# Side-chain replacements in a minibinder against a DUF296 protein

The target is a bacterial DUF296 domain-containing protein, and the starting design is an 86-residue minibinder.

Target sequence: MKLFWLAALLTLGCPAQPSSTRKYAKSGDRYLMVLREGDDAFAQLRQLAIDEKIQGATFEGFGFGHAKFGYFDQQKKAYDEREVRDVEIASLRGSIAWQSGAPSLHAHAVATDRGFAAQGGHLLGLQVGKGSLEVEVTPQALPLERARDEELGANVLVLPR

Starting design: RRLPAGARVRTVRMRAPMTESADEVMAELLEAVEEVAADDDDDDDDEEVVEVDVEWVESDGSTFTLTYVYARGSDGKWELVAYRPR

Predicted starting complex, target first:
Amino acid sequence: MKLFWLAALLTLGCPAQPSSTRKYAKSGDRYLMVLREGDDAFAQLRQLAIDEKIQGATFEGFGFGHAKFGYFDQQKKAYDEREVRDVEIASLRGSIAWQSGAPSLHAHAVATDRGFAAQGGHLLGLQVGKGSLEVEVTPQALPLERARDEELGANVLVLPR
Amino acid sequence: RRLPAGARVRTVRMRAPMTESADEVMAELLEAVEEVAADDDDDDDDEEVVEVDVEWVESDGSTFTLTYVYARGSDGKWELVAYRPR
Repeated sequence: MKLFWLAALLTLGCPAQPSSTRKYAKSGDRYLMVLREGDDAFAQLRQLAIDEKIQGATFEGFGFGHAKFGYFDQQKKAYDEREVRDVEIASLRGSIAWQSGAPSLHAHAVATDRGFAAQGGHLLGLQVGKGSLEVEVTPQALPLERARDEELGANVLVLPR
Repeated sequence: RRLPAGARVRTVRMRAPMTESADEVMAELLEAVEEVAADDDDDDDDEEVVEVDVEWVESDGSTFTLTYVYARGSDGKWELVAYRPR
């Protein structure tokens, strides 16, 4: 009777609905994401934070894609932007925090091109190219918030007391 | 939470800087939902859903969109039932 019930439980593994949008798996206290061509890395990280109720995390990764970088120009009071396409993402690092009740990302990256030149810095966006992007996400025990620092004119992490 | 099949869905678009408190933002979202619902001549027997697409603006000028999903509860009040990146 128990053995037959176990066989019926195995047949209950038939999925009623596909969950084809999930791009990560939990391993211990961390998440491993594997993103594919066309995926928006920041959108996927926000989705993970919302779905898994992550109140704070750090992340790091590497892969291939199209990166948009920014550098703040004090004269314009705006970011100078630079997009590089079809680059190796040699390093991606960042944090997931919350601000205004929404997931706020802060990331930097180093990209290398086919001539092996390295460039990067503050990351404004990353779309996965013909390849993949592997991202390891480490939840923090501390809830992380990001708030505007008026003196800097930028949003910064706020450590809980 | 699952939405019923055939629910009437309406979409509101907003743009917000990430400078307000979470409580202020949630109040503004609910106000927008209630305003849209009040401006409607629909059948009260239908279950209704309002989706609010909020384009968030980070301090570096980059943007992302979250869709906030509101459904009318059994007490007639709008409840946030889900939100997701777009």

The binder sits with its strands and loops against the target. Binder M18 and E20 make backbone hydrogen bonds to target Q99 and S100, while binder W56 and L66 lie against target A102. Binder E58 forms a salt bridge with target R46, and the nearby binder loop reaches target Y79, H122, L124 and N155. Binder F64, Y83 and P85 meet the target helix bearing R46, Q47 and I50.

All structures and binding changes described here come from calculation, and none has been observed experimentally. Each candidate makes one replacement in the binder and is compared with the working design, the best one up to that point.

## Y83M

Replacing Y83, on the binder's fourth strand, with methionine is predicted to strengthen binding. Tyrosine rests against target I50 and W98, and methionine keeps both partners. The binder shifts, bringing its V25 against target S100 and its S59 against target A154. A flexible, nonpolar side chain may suit this hydrophobic patch better than a rigid ring, letting other parts of the interface settle. Y83M enters the working design.

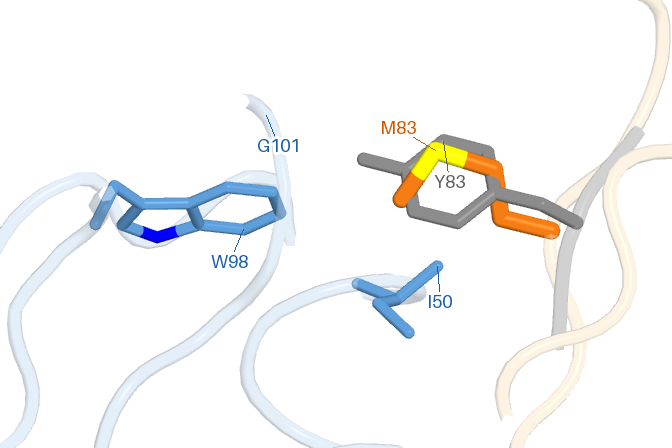
Y83M beside target I50, W98 and G101, with the old side chain in gray, the new one in orange and target residues in blue. Dashes in these pictures mark polar contacts in a single prediction; the description keeps to bonds found in a majority of the models.

## W56Y

With W56Y, on the second strand, predicted affinity falls. Tryptophan spans target S100 and A102, whereas tyrosine reaches only A102. As the binder moves, its M18 gains a backbone hydrogen bond to target S100 but leaves A102, and its T19 loses a backbone bond to S100. The smaller ring probably covers too little of this target loop. W56 stays.

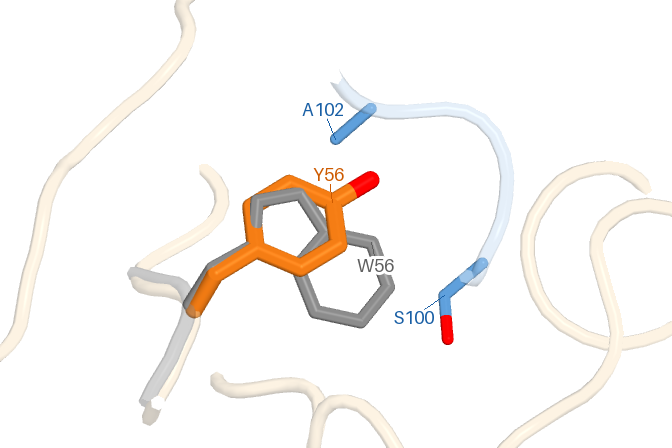
W56Y with target S100 and A102.

## E58M

The calculation strongly disfavors E58M, also on the second strand. Glutamate pairs with target R46 and hydrogen-bonds to target S104. The methionine candidate has no reliable docked arrangement, so its contacts cannot be described. Methionine has similar reach but no charge, which suggests that filling the space is not enough.

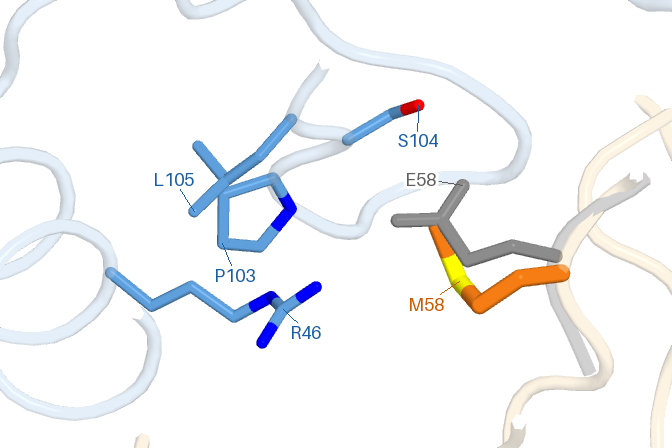
E58M overlaid on the earlier design's pose, with target R46, P103, S104 and L105.

## E58K

Lysine at position 58 is predicted to weaken binding greatly, and the binder's placement is again uncertain. The replacement reverses the charge facing target R46. Repulsion between lysine and arginine is a plausible addition to the cost of losing the acid.

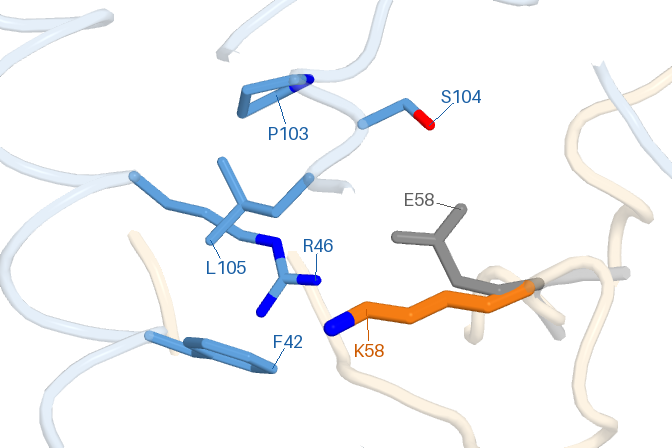
E58K overlaid on the earlier design's pose, with target F42, R46, P103, S104 and L105.

## E58H

Predicted affinity drops sharply with E58H, which also yields no dependable model of the complex. Histidine can form hydrogen bonds but lacks a negative charge, so polarity alone seems a poor substitute for glutamate near target R46 and S104.

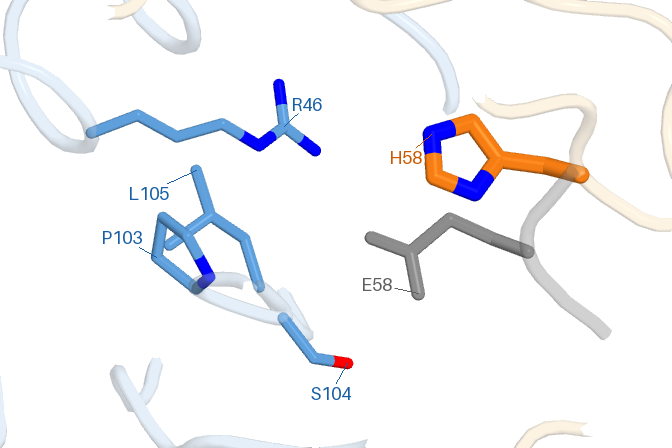
E58H overlaid on the earlier design's pose, with target R46, P103, S104 and L105.

## E58L

E58L is heavily disfavored by the calculation, and how it would sit is unresolved. Leucine offers neither a charge for target R46 nor a hydrogen-bonding group for target S104. Like methionine, it appears too nonpolar for this site. The working design retains E58.

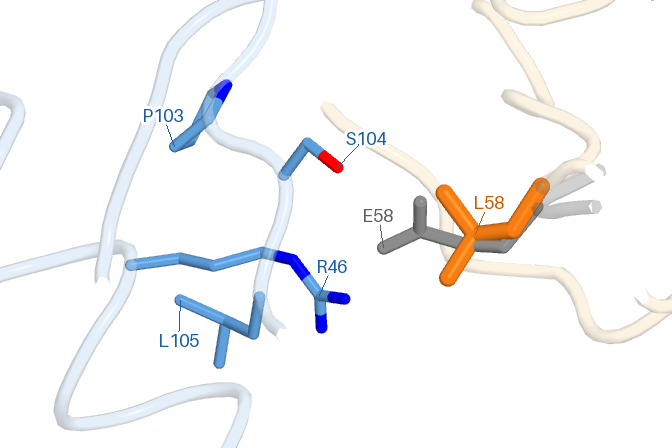
E58L overlaid on the earlier design's pose, with target R46, P103, S104 and L105.

## E58D

Shortening E58 to aspartate leaves predicted affinity about the same. D58 gives up the salt bridge to target R46 and the hydrogen bond to S104, bonding instead to target N155. Binder M18 also loses touch with target A102.

The salt bridge itself is therefore dispensable in the model. What the two tolerated residues share is a carboxylate, so the likely requirement is an acidic group that can find a polar partner. With no clear gain, E58 remains.

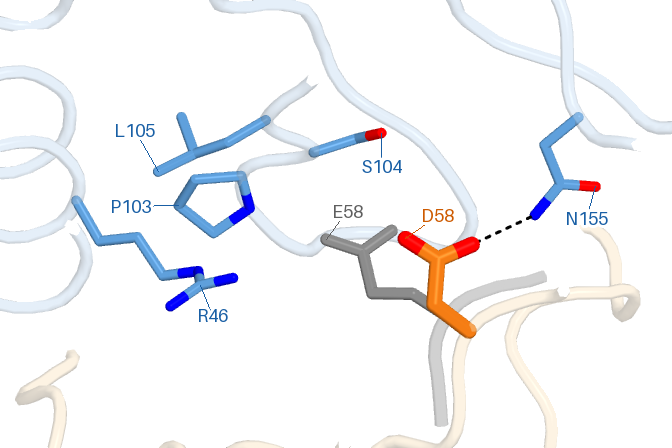
E58D with target R46, P103, S104, L105 and N155.

## M18S

In a binder loop, M18S is predicted to weaken binding severely. Methionine lies along target Q99, A102 and S104, while its backbone hydrogen-bonds to Q99. The serine candidate cannot be placed with confidence. Serine could in principle make the same backbone bond, so the missing side-chain packing is the more likely cause. M18 is kept.

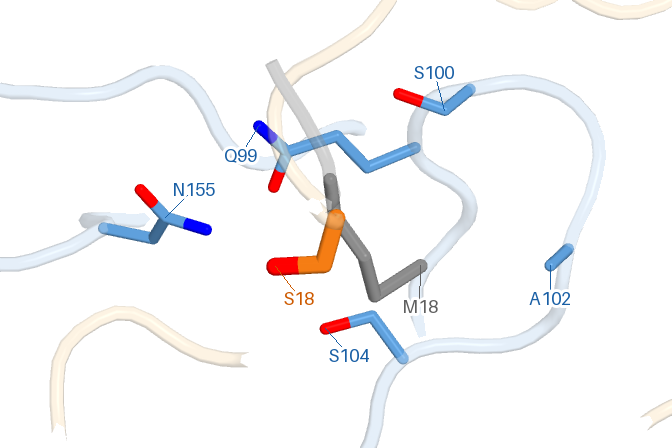
M18S overlaid on the earlier design's pose, with target Q99, S100, A102, S104 and N155.

## D60N

Predicted affinity falls when D60, in the loop after the second strand, becomes asparagine. Aspartate nestles against target Y79, H122 and L124 and hydrogen-bonds to H122. Asparagine keeps only Y79.

The binder also shifts. Its E58 loses the bond to target S104, and its S59 leaves target A154 and trades a bond to the backbone of N155 for another with that residue. Because aspartate and asparagine are nearly the same size, the carboxylate probably matters for seating this loop. D60 stays.

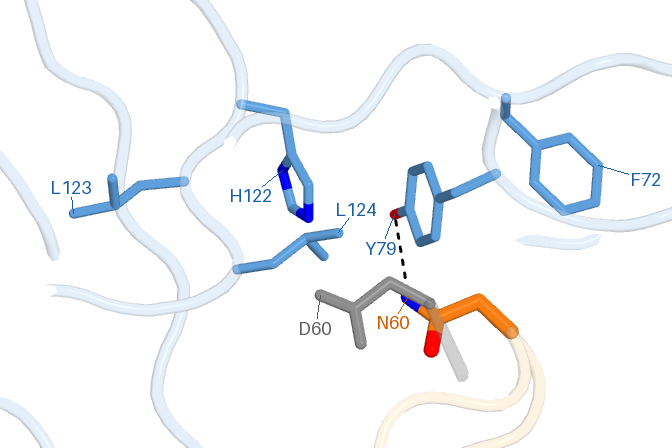
D60N with target F72, Y79, H122, L123 and L124.

## A22L

A22L, in the binder's first helix, is disfavored by the calculation. Alanine only grazes target S100 and G101, and leucine does no more. The binder moves, and its T19 loses the backbone bond to target S100. The added bulk may disturb the fit without supplying useful packing, so the replacement is dropped.

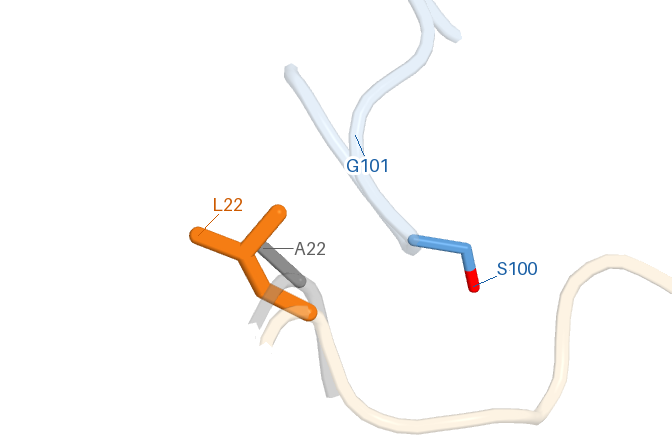
A22L with target S100 and G101.

## P85V

Predicted affinity rises with P85V, on the fourth strand. Proline sits against target R46, Q47 and I50. Valine keeps R46 and Q47, exchanges I50 for A43, and adds a backbone hydrogen bond to Q47. The accompanying shift brings binder V9 against target P15.

Unlike proline, valine has a backbone NH and is well suited to a strand. Either the freer backbone or the new packing could contribute. The working design now carries Y83M/P85V.

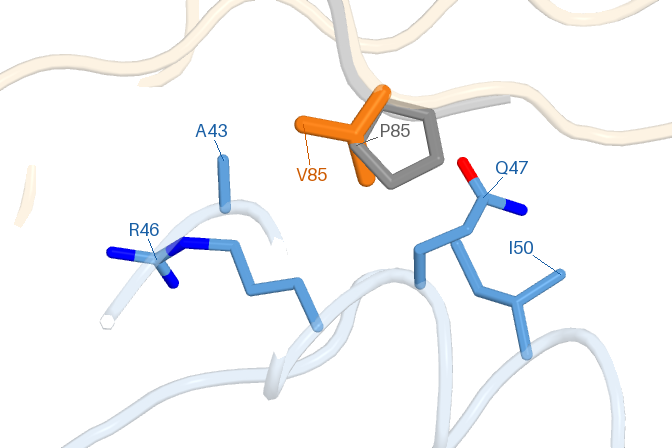
P85V with target A43, R46, Q47 and I50, the old binder superimposed on the new pose.

## W56F

Phenylalanine in place of W56 is predicted to weaken binding. Like tyrosine, it touches target A102 but not S100. The pose changes, costing binder T19 its backbone bond to target S100, binder V9 its contact with target P15, and binder E58 its packing against target S104. Both single rings fall short, which points to tryptophan's larger ring system as the useful feature. W56 is retained.

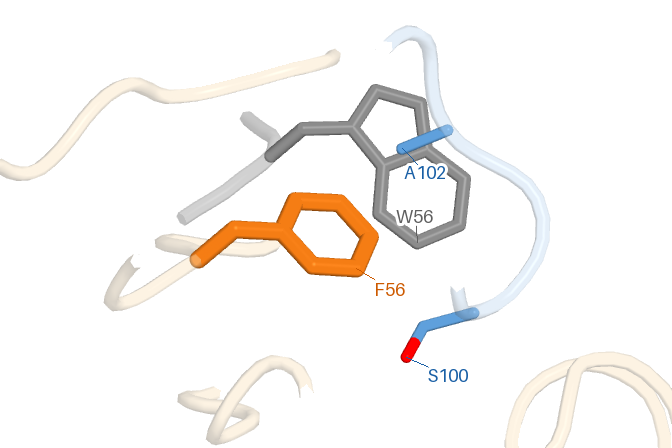
W56F with target S100 and A102.

## E28Q

E28Q, in the first helix, makes little difference to predicted affinity. Glutamate lies against target K2. Glutamine keeps that contact, also touches target L3, and hydrogen-bonds to its backbone. These additions may be offset by the lost charge near lysine, or the target's N-terminal end may simply contribute little. The working design is unchanged.

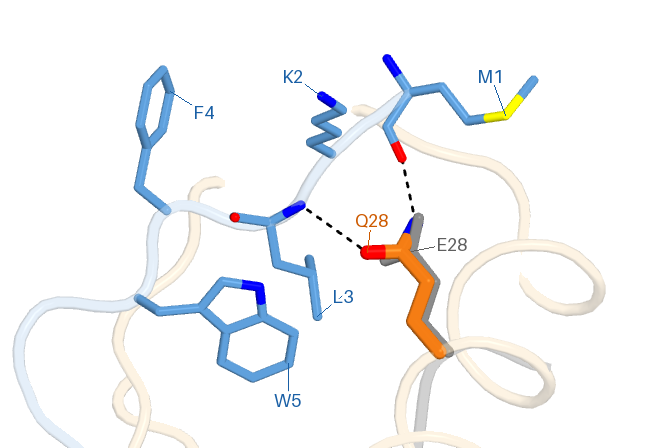
E28Q with target M1, K2, L3, F4 and W5.

## V25N

The calculation disfavors V25N, in the same helix. Valine rests on target S100, and asparagine keeps that contact while adding a hydrogen bond to it. The contacts alone do not explain the decline. Possibly the bond fails to repay the cost of taking a polar group out of water. V25 stays.

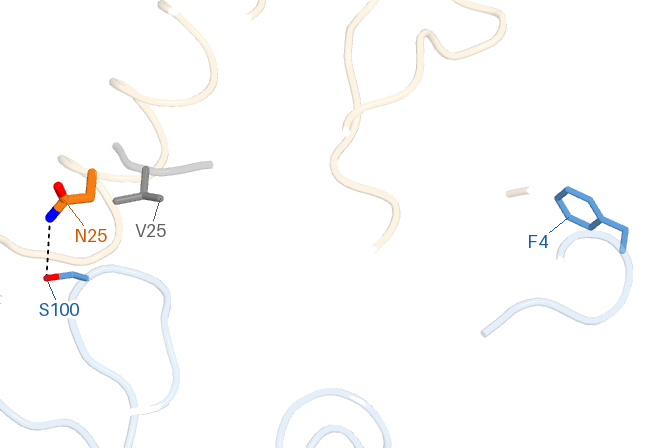
V25N with target F4 and S100.

## M18Y

With tyrosine at position 18, predicted affinity falls. Y18 preserves the backbone bond to target Q99 and the packing on Q99 and A102. It adds a hydrogen bond to the backbone of target P103 but no longer reaches S104.

Nearby, binder T19 and V25 lose their interactions with target S100, and binder M26 leaves target G101. Taken with the serine result, this suggests that the site needs a substantial but pliable side chain. Methionine remains.

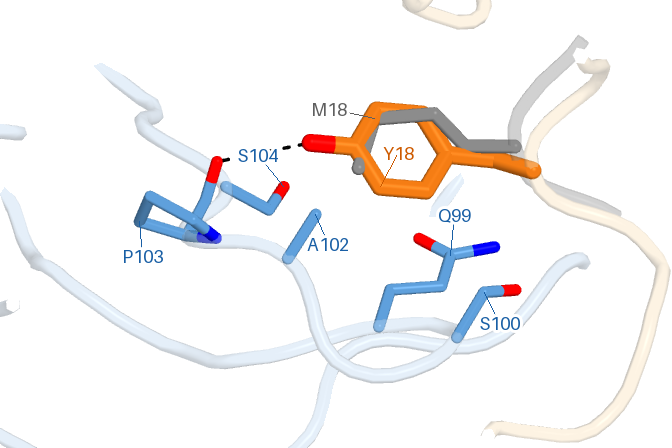
M18Y with target Q99, S100, A102, P103 and S104.

## F64L

On the third strand, F64L is predicted to weaken binding by a large margin. Phenylalanine bridges target R46 and A102, while leucine touches only R46. Binder M18 also loses target A102 and S104, and binder V25 loses target S100. The broad ring appears to support neighboring contacts as well as its own, so F64 is kept.

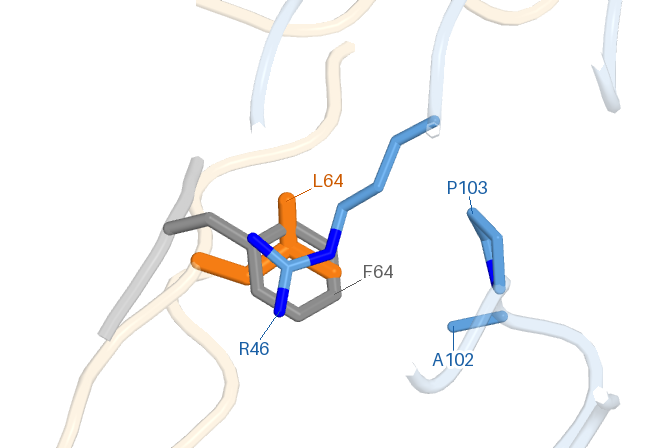
F64L with target R46, A102 and P103.

## L29T

L29T, in the first helix, lowers predicted affinity. Neither residue touches the target consistently, yet the binder shifts: its V9 leaves target P15, and its T19 and V25 lose their hold on target S100. The effect is presumably indirect. Threonine is smaller, more polar and less suited to a helix, and may alter how this helix is held. L29 stays.

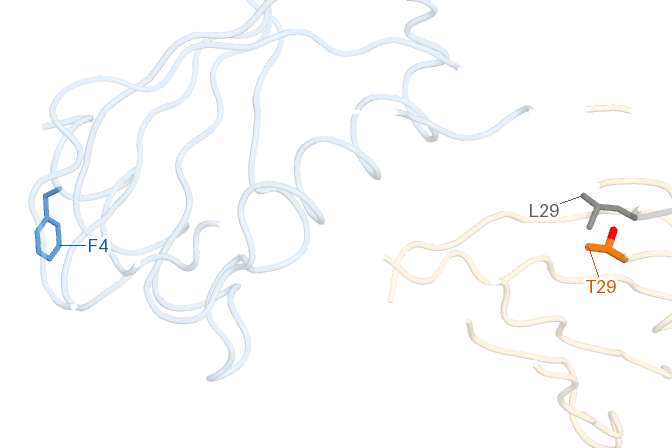
L29T with target F4.

## E31Q

Predicted affinity is essentially unchanged by E31Q, further along that helix. Glutamate just brushes target K2, and glutamine has no persistent target partner. The contact between binder V9 and target P15 also disappears, suggesting that neither interaction counts for much. The replacement is not carried forward.

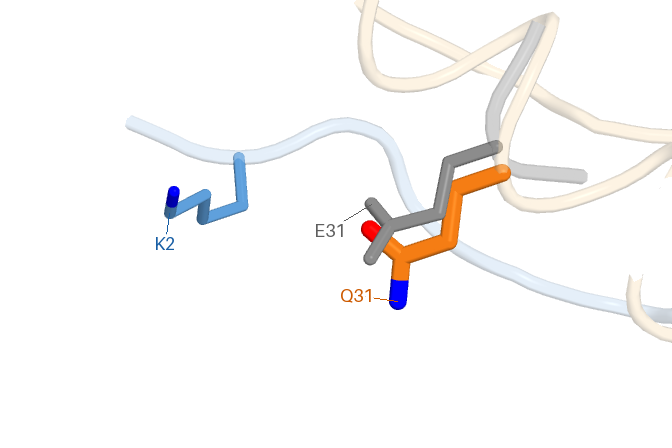
E31Q with target K2.

## The resulting design

The best design overall is Y83M/P85V. Its predicted binding is far stronger than that of the starting design, and its interface is modelled with confidence.

Final sequence: RRLPAGARVRTVRMRAPMTESADEVMAELLEAVEEVAADDDDDDDDEEVVEVDVEWVESDGSTFTLTYVYARGSDGKWELVAMRVR

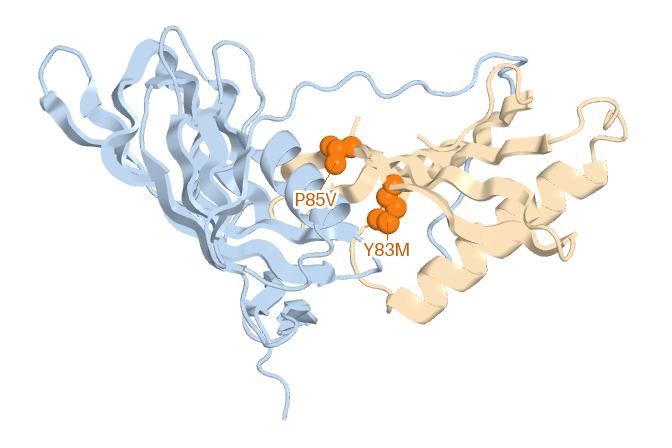
The whole final complex, with the target in pale blue, the binder in pale orange and the side chains of Y83M and P85V as orange spheres.

## What this target wants from a binder

The predictions favor close coverage of the target stretch from Q99 to S104. Binder positions 18 to 20 supply backbone hydrogen bonds, and the packing calls for flexible methionine at 18, tryptophan at 56 and phenylalanine at 64. Nonpolar valine is preferred to asparagine at 25.

They also favor acidic side chains at binder positions 58 and 60. Glutamate or aspartate serves at 58, near target R46, S104 and N155, while aspartate at 60 engages target H122. Against the target helix from A43 to I50 and neighboring W98, the calculation prefers methionine at 83 and valine at 85.

The changes to avoid, on these predictions, are removing either acid, shrinking the rings at 56 or 64, and putting a tiny or rigid side chain at 18. Extra bulk at 22 and threonine at 29 are also disfavored, though those positions have little or no target contact. Neutralizing the glutamates near target K2 offers no predicted gain, and a new hydrogen bond is not in itself a sign of stronger predicted binding.